Engineer: How does an antibody grip a surface where long, charged arginines sit beside small hydrophobic patches? The target is a RelE/ParE family toxin of a type II toxin-antitoxin system from Salinarimonas.

Target: MPARLRIAPAAARDLDKVRLWLRQPGSGRQASLALRNIAAAIADLASAPFRWPESVDHPRRRVRIVRGHTIVYRVEPDDPLLPAEETRVIVLRVFQPRQNRVLG

Starting antibody Fv: VH: QVQLVQSGAEVKKPGASVKVSCKASGYTFTSYGMNWVRQAPGQGLEWMGNINPGSGSTNYNEKFKNRVTMTRDTSTSTVYMELSSLRSEDTAVYYCARESVRGFDYWGQGTLVTVSS VL: DIVMTQSPDSLAVSLGERATINCKSSQSLDNEDGAPPELTWYQQKPGQPPKLLIYWTSLRQSGVPDRFSGSGSGTDFTLTISSLQAEDVAVYYCQNYNNPPYTFGGGTKVEIK

Backbone model:
């Protein structure tokens, strides 16, 4: 059973920017597929909440990189011994490549 | 915060046109698509089309393609939907709705357009 | 165009009981790359615009209570209210949000029995 998945408001705004940029005319097929790859990676976090490493700067936050974008998330409870279905994954941010990264 | 404020109710005769406005505030106007959805009395929701306020590009439901025009004015953060050759079945509440990665996350209050002889 | 068909048209459920609403699309909404289908659910109360409840098939919008859940894949999707409350009386709509046209289901009216 997968974890429950939530997308925090800041991450939703990050994704809105990605969606608009990637789906504009002239973006190309590979750019359009990138949004779906990011969405797939976010959904997959629920299957293995503790698979990706903790952030060096923020130990209770985890980082997955896909298509140059950095998905920052946390797991509640933060206990790797728990089965996924007893946890919740909260996506905190989705940073574009080389974006200034201030975690709230 | 985010608000979408629409123009007031309209009464029209068959064959006329109507132009409904939707003024956006509380966010970067050009960063989100704007959609129009109508709802006839006692009926469901019907998507009419959208506009990219940055580029002005539009995508219309084929049902309305020959009668609907969507435009925007970036200086006033306002989108417009004009429906021509009105008929009685066009009587509905017309909504603007902001397009996000999640869905239509903010909606205007709705504009009743009544078409009667 | 993808036709969205909801069932039932209306249902009456006792307070605290489970309400189940079905939505069927005329074509699969599955994505080859594993992204969740962009199938959205809205709640609409009389005299109000619709309110976004569920997106990406199963994710709750901010402020939506845990009793609301969505599920499904392919052509078959479900909105479940696990314990109906008085404030849940509304019409519920599913929507294809994968690609335009962003077509809606016909709606399901939920009432207290």
């Amino acid at each position: 059973m997968p974890a429950r998945l939530r997308i925090a408001p800041a991450a939703a705004r990050d994704l809105d920017k990605v969606r608009l940029w990637l789906r504009q005319p002239g973006s190309g097929r590979q750019a359009s597929l990138a949004l779906r790859n990011i969405a797939a990676a976010i959904a997959d976090l629920a299957s293995a909440p503790f698979r990706w490493p903790e952030s060096v700067d923020h130990p209770r936050r985890r980082v997955r990189i896909v298509r140059g974008h950095t998905i920052v998330y946390r797991v509640e409870p933060d206990d790797p011994l728990l089965p996924a279905e007893e946890t919740r994954v909260i996506v905190l941010r989705v940073f574009q490549p080389r974006q200034n990264r201030v975690l709230g | 915060q985010v608000q979408l404020v629409q123009s007031g109710a309209e009464v029209k005769k068959p064959g006329a046109s109507v132009k409904v406005s939707c003024k956006a505030s509380g966010y970067t106007f050009t960063s989100y698509g704007m959609n129009w959805v109508r709802q006839a009395p006692g009926q469901g929701l019907e998507w009419m089309g959208n506009i990219n306020p940055g580029s002005g590009s539009t995508n219309y439901n084929e049902k309305f393609k020959n009668r609907v025009t969507m435009t925007r004015d970036t200086s006033t953060s306002t989108v417009y939907m004009e429906l021509s050759s009105l008929r009685s079945e066009d009587t509905a509440v017309y909504y603007c709705a902001r397009e996000s990665v999640r869905g239509f996350d903010y909606w205007g209050q709705g504009t009743l357009v009544t078409v009667s002889s | 165009d993808i036709v969205m068909t909801q069932s039932p048209d209306s249902l009456a459920v006792s307070l605290g009981e489970r309400a189940t609403i079905n939505c069927k699309s005329s074509q699969s909404l599955d994505n080859e790359d594993g992204a969740p289908p962009e199938l959205t659910w809205y709640q609409q109360k009389p005299g109000q615009p619709p309110k976004l409840l569920i997106y990406w098939t199963s994710l709750r919008q901010s402020g939506v209570p845990d009793r609301f859940s969505g599920s499904g894949s392919g052509t078959d999707f479900t909105l479940t209210i696990s314990s109906l409350q008085a404030e849940d009386v509304a019409v519920y709509y599913c929507q294809n949000y994968n690609n335009p046209p962003y077509t809606f289901g016909g709606g399901t009216k939920v009432e207290i029995k």

Analyst: It has to balance charge pairing against close packing, on a site made mostly of helices with a short strand alongside. Every structure and binding change here is computed, not measured. Numbering is sequential along each chain; residues marked VH or VL are the antibody's, and all others are the target's.

Engineer: The first mutant changes VH Ser31 to Lys and VL Tyr97 to Asp. The old residues graze Leu20 and Arg19, respectively. Would you expect a looser hold?

Analyst: Yes, the predicted hold is far looser, with no reliable binding pose. Adding a positive charge near an arginine-rich face or losing the ring could be responsible. The starting design remains the baseline.

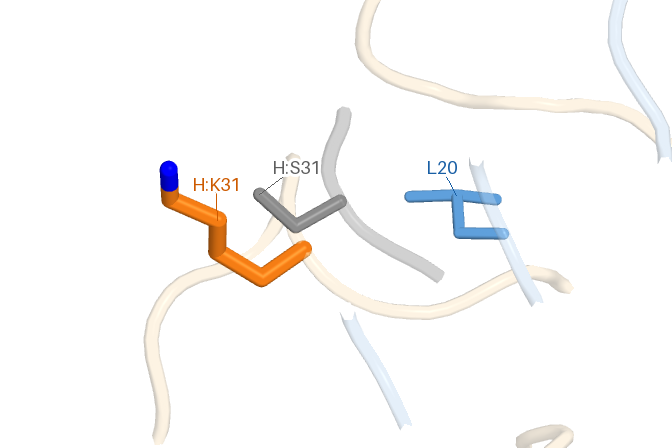
VH Ser31 to Lys near Leu20, with the old side chain gray, the new one orange and target residues blue. The close-ups each come from a single predicted structure, whose polar contacts are dashed; the discussion ignores those that don't recur across predictions.

Engineer: VL Trp56 in CDR-L2 rests against Ile7, Ala39 and Ile42. Is VL Trp56 to Phe favourable or unfavourable?

Analyst: Strongly unfavourable in the prediction, and no convincing complex forms. The smaller ring probably cannot span this hydrophobic patch between strand and helix, so the tryptophan stays.

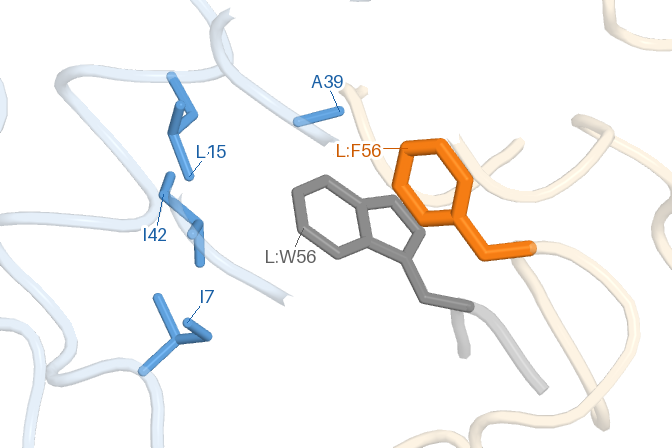
VL Trp56 to Phe with Ile7, Leu15, Ala39 and Ile42.

Engineer: VH Arg102 in CDR-H3 hydrogen-bonds to the Ile7 backbone and lies against Ala12. With VH Arg102 to Leu, is the complex more or less stable?

Analyst: About equally stable, as modelled, so the baseline stands. Leucine keeps the Ala12 contact without the hydrogen bond. Elsewhere, VH Ser100 gains a hydrogen bond to Asp16, VL Glu38 loses its salt bridge to Arg23, and VL Arg60 comes near the like-charged Arg4. These shifts may cancel.

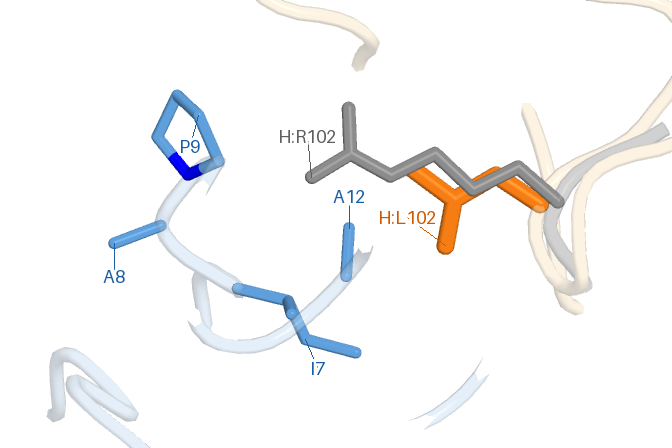
VH Arg102 to Leu with Ile7, Ala8, Pro9 and Ala12.

Engineer: VH Ser31 brushes Leu20, and VL Ala35 in CDR-L1 sits against Arg36 and Ala40. Do VH Ser31 to Ile and VL Ala35 to Tyr make the antibody stick better?

Analyst: No, predicted binding is much worse, with no dependable pose, and neither is kept. Tyrosine may be too bulky so close to the helix, though the isoleucine could also be at fault.

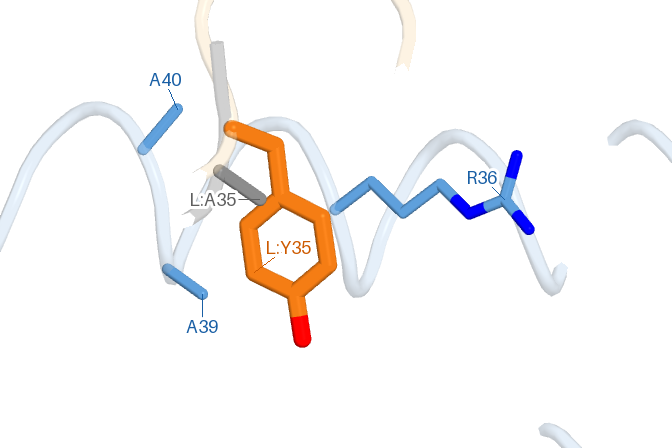
VL Ala35 to Tyr with Arg36, Ala39 and Ala40.

Engineer: VH Asn52 in CDR-H2 only skims Leu20. Would VH Asn52 to Leu bind any differently from the baseline?

Analyst: Yes, it is predicted to bind more strongly and becomes the baseline. Leucine settles against Arg23, plausibly using the hydrocarbon stretch of that side chain. VL Asn31 gains a hydrogen bond to Arg36, while two salt bridges go: VL Asp33 to Arg36 and VL Glu38 to Arg23. Those pairs appear dispensable.

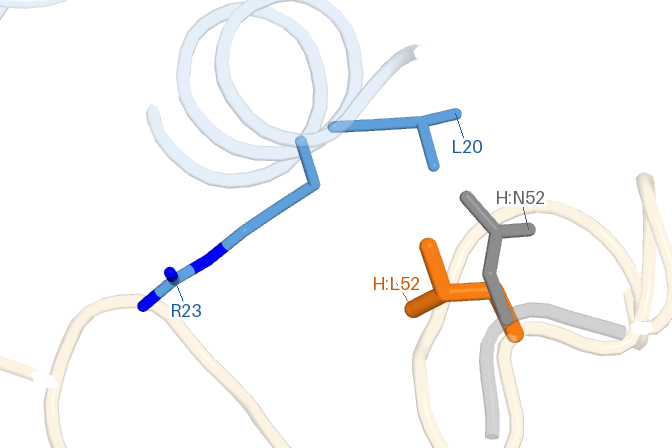
VH Asn52 to Leu with Leu20 and Arg23.

Engineer: VH Leu52 now leans on Arg23, and VL Tyr102 in CDR-L3 hydrogen-bonds to Arg19 and Arg23. What follows from VH Leu52 to Asn with VL Tyr102 to Phe?

Analyst: Decline, in the prediction, so both are dropped. Asparagine returns to skimming Leu20, and phenylalanine, with no hydroxyl to bond through, hardly reaches Arg19. Undoing the leucine could account for the decline by itself, so the hydroxyl's worth is uncertain.

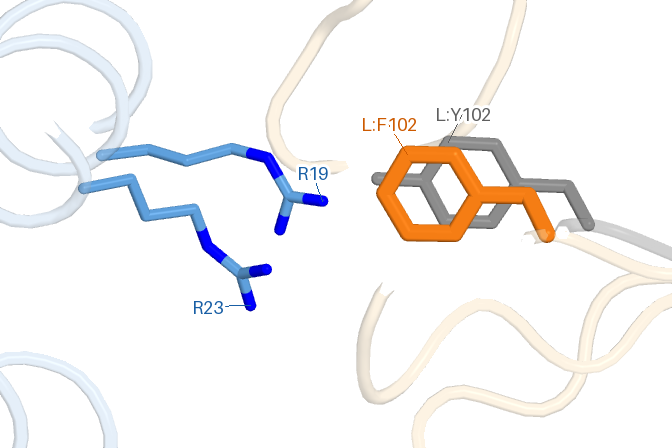
VL Tyr102 to Phe with Arg19 and Arg23.

Engineer: In CDR-H3, VH Glu99 lies against Arg19 and forms salt bridges with it and Arg23, while VH Ser100 grazes Asp16 and Arg19. Would VH Glu99 to Gln plus VH Ser100 to His loosen the hold?

Analyst: Yes, the computed hold loosens greatly and the pose becomes uncertain. Glutamine removes the negative charge serving two arginines, a likely cost, but histidine may also crowd the loop. The baseline stays.

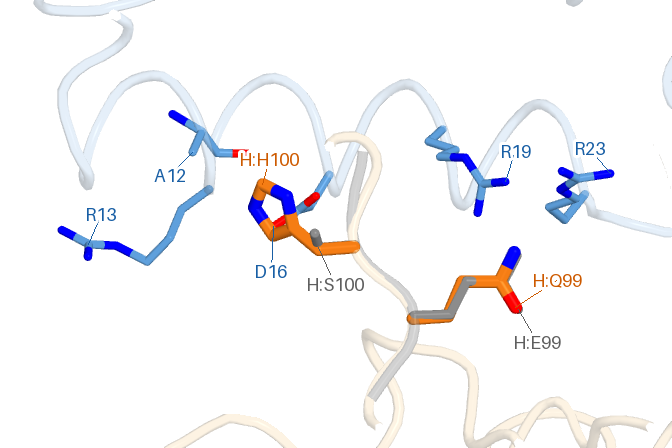
VH Glu99 to Gln and VH Ser100 to His, overlaid on the earlier pose, with Ala12, Arg13, Asp16, Arg19 and Arg23.

Engineer: In the baseline, VH Arg102 rests on Ala12 and VL Tyr97 on Arg19. Are VH Arg102 to Gln and VL Tyr97 to Phe together favourable or unfavourable?

Analyst: Favourable, as predicted, and both enter the baseline. Glutamine makes only faint contact with Ala12, phenylalanine keeps the Arg19 packing, and VL Arg60 is no longer close to the like-charged Arg6. Less repulsion may help, but this mutant cannot divide the credit.

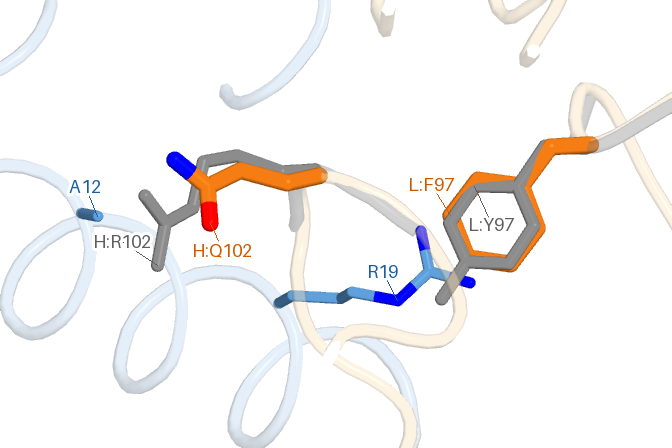
VH Arg102 to Gln and VL Tyr97 to Phe with Ala12 and Arg19.

Engineer: VH Leu52 still contacts Arg23. Would VH Leu52 to Arg make the complex more or less stable?

Analyst: Far less stable in the model, without a trustworthy pose. A long positive side chain beside Arg23 and Arg19 would probably be repelled. Leucine remains.

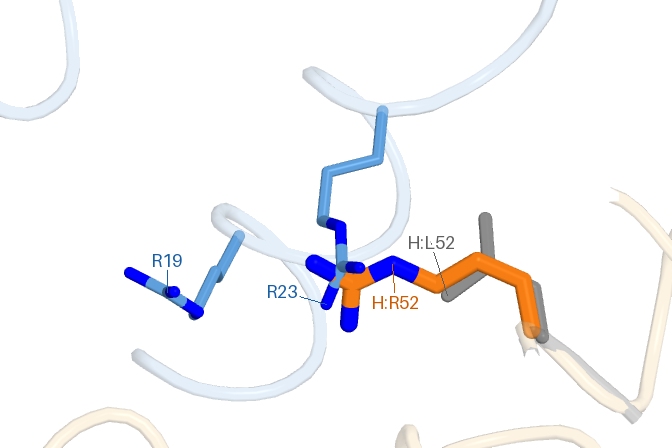
VH Leu52 to Arg, overlaid on the earlier pose, with Arg19 and Arg23.

Engineer: VL Glu32 has no lasting target contact, and the framework residue VL Tyr55 just brushes Ile7. Do VL Glu32 to Tyr and VL Tyr55 to Leu improve binding?

Analyst: No, expected binding is much worse, with no settled pose, and both are discarded. The old contacts do not explain this. Lost negative charge or altered support for the loops might.

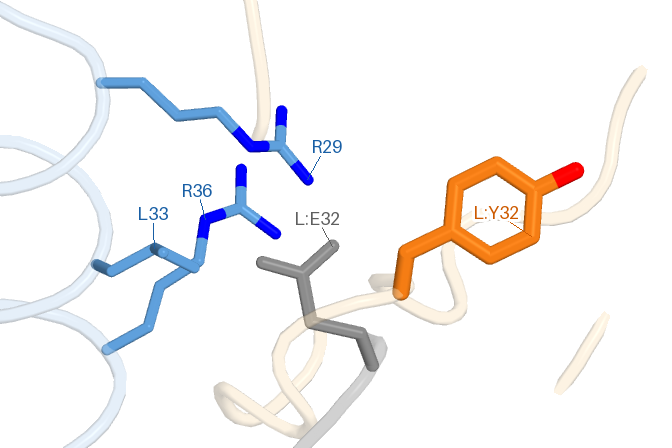
VL Glu32 to Tyr, overlaid on the earlier pose, with Arg29, Leu33 and Arg36.

Engineer: VH Leu52 lies on Arg23, and VH Glu99 pairs with Arg19 and Arg23. Would VH Leu52 to Gln with VH Glu99 to Trp bind differently?

Analyst: Yes, far more weakly by prediction, and no clear pose emerges. The pair replaces a hydrophobic contact with a polar group and an acid with a bulky ring. Either could disrupt the fit around these arginines, and neither is kept.

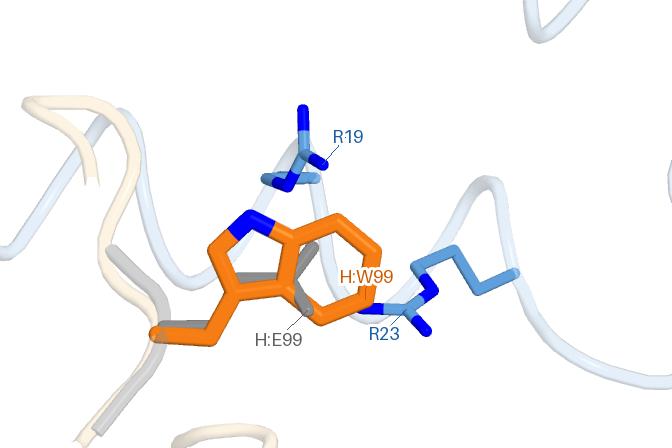
VH Glu99 to Trp, overlaid on the earlier pose, with Arg19 and Arg23.

Engineer: VL Phe97 in CDR-L3 sits against Arg19. Give a verdict on VL Phe97 to Asn.

Analyst: Decline, as modelled, so phenylalanine stays. Asparagine holds no steady contact. VL Tyr102 loses its hydrogen bond to Arg19 and VL Trp56 its contact with Ile42, although VH Val101 gains packing on Asp16. A ring here probably helps hold Arg19 in place.

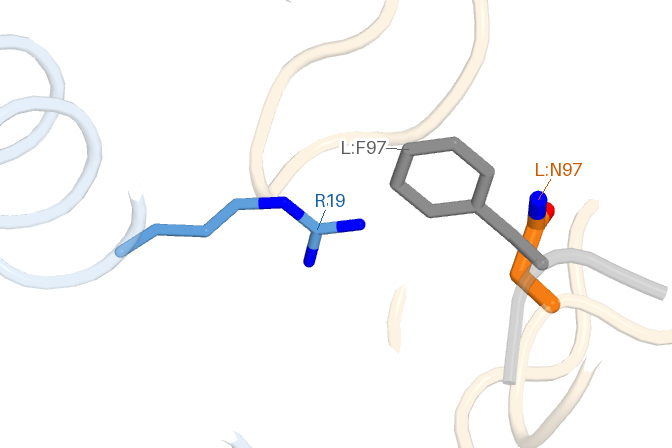
VL Phe97 to Asn with Arg19.

Engineer: VL Asp33 in CDR-L1 rests against Arg36. Would you expect VL Asp33 to Gln to loosen the hold?

Analyst: No, the predicted hold tightens, and this becomes the baseline. Glutamine reaches Leu33 as well as Arg36, while VL Ala35 gains contact with Ala39 and VH Val101 with Asp16. The aspartate had already lost its salt bridge, so extra reach may be worth more than its charge.

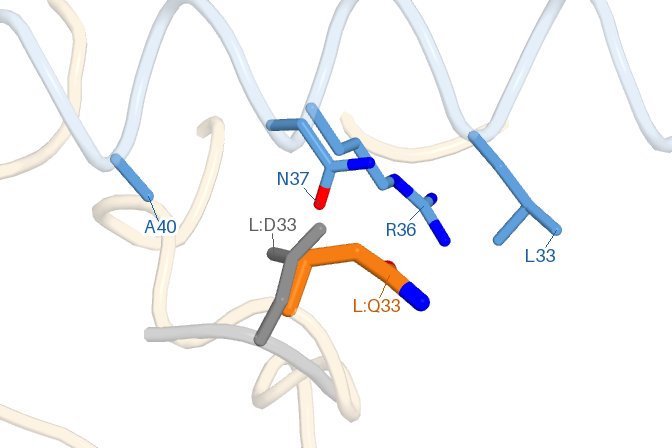
VL Asp33 to Gln with Leu33, Arg36, Asn37 and Ala40.

Engineer: VL Pro36 nestles against Ala39 and Ala43, and VL Phe97 against Arg19. Are VL Pro36 to Trp and VL Phe97 to Trp together favourable or unfavourable?

Analyst: Very unfavourable in the prediction, with no credible pose, so the baseline holds. Either tryptophan may be too large, and losing proline could also relax the shape of CDR-L1.

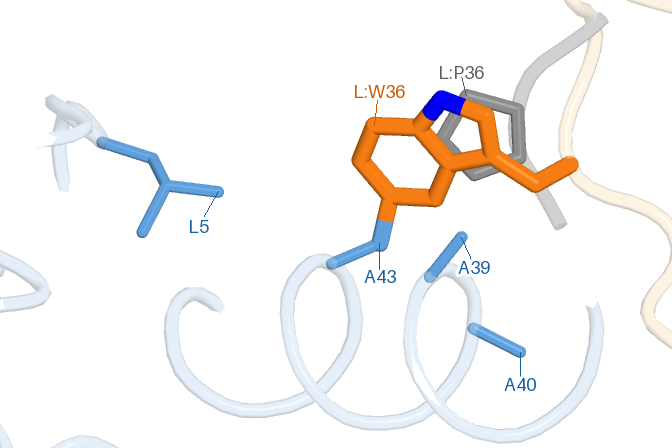
VL Pro36 to Trp with Leu5, Ala39, Ala40 and Ala43.

Engineer: VL Tyr55 has only its light contact with Ile7. With VL Tyr55 to Met, is the complex more or less stable?

Analyst: Much less stable, as computed, and tyrosine stays. Methionine brushes Ile7 too, so direct contacts offer no explanation. The ring may support neighbouring VL Trp56 or the loops, which would also fit the earlier mutant carrying leucine here.

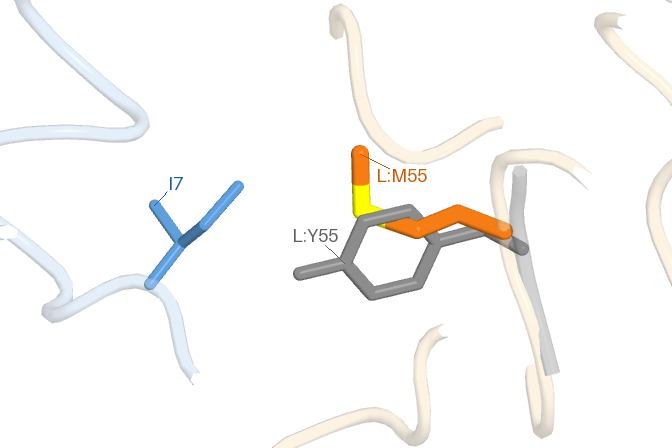
VL Tyr55 to Met with Ile7.

Engineer: VL Phe97 still lies against Arg19. Does VL Phe97 to Tyr make the antibody stick better?

Analyst: No, predicted binding stays roughly where it was, and phenylalanine is retained. Tyrosine touches Arg19 more lightly, yet either ring seems to serve. That suggests the earlier paired gain owed more to VH Arg102 to Gln, though leucine there was neutral and the contacts leave the difference unexplained.

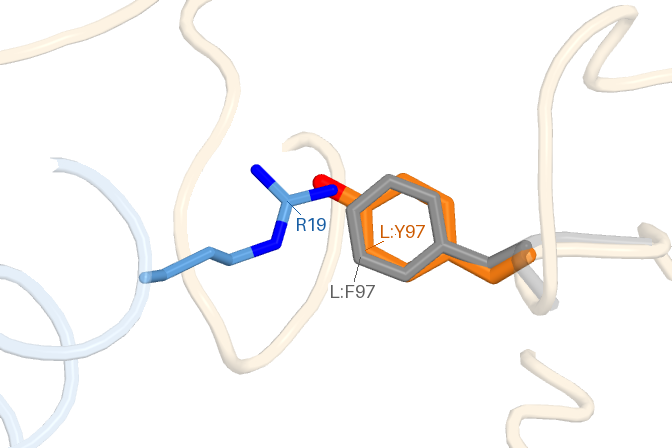
VL Phe97 to Tyr with Arg19.

Engineer: Which design comes out best overall?

Analyst: The one carrying VH Asn52 to Leu, VH Arg102 to Gln, VL Asp33 to Gln and VL Tyr97 to Phe. It is predicted to bind far better than the start, with a confidently modelled interface.

Final design: VH: QVQLVQSGAEVKKPGASVKVSCKASGYTFTSYGMNWVRQAPGQGLEWMGNILPGSGSTNYNEKFKNRVTMTRDTSTSTVYMELSSLRSEDTAVYYCARESVQGFDYWGQGTLVTVSS VL: DIVMTQSPDSLAVSLGERATINCKSSQSLDNEQGAPPELTWYQQKPGQPPKLLIYWTSLRQSGVPDRFSGSGSGTDFTLTISSLQAEDVAVYYCQNFNNPPYTFGGGTKVEIK

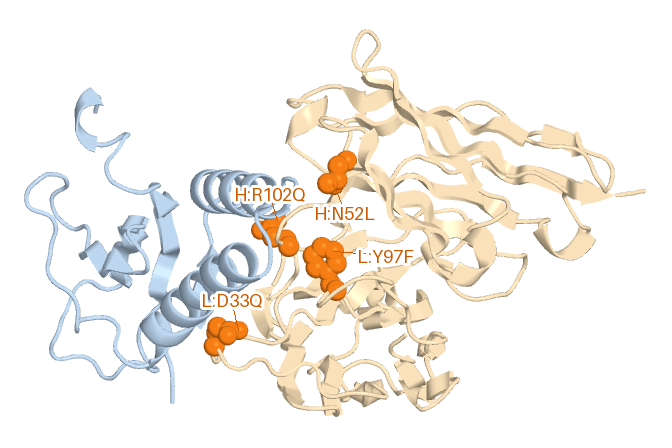
The whole final complex, with the target pale blue, the antibody pale orange and the side chains that differ from the start as orange spheres.

Engineer: So what does this target want from a binder?

Analyst: Around Arg19 and Arg23, the predictions favor an acid at VH Glu99, a hydrophobic side chain at VH Leu52, and phenylalanine or tyrosine at VL position 97, with VL Tyr102 supplying hydrogen bonds. VH Tyr32 and VH Val101 engage Asp16, and neutral VH Gln102 is preferred at the edge.

On the hydrophobic patch, they favor the large ring of VL Trp56 across Ile7, Ala39 and Ile42, with VL Leu59 on Leu5 and Ile7 and VL Tyr55 kept alongside. Along the helix bearing Arg36, they favor the reach of VL Gln33 and the compact VL Ala35 and VL Pro36.

They argue against adding positive charge beside the arginines or giving up the rings at VL positions 55, 56 and 97. Replacing VH Glu99 or enlarging the compact CDR-L1 residues also looks risky, although that evidence comes only from paired mutations.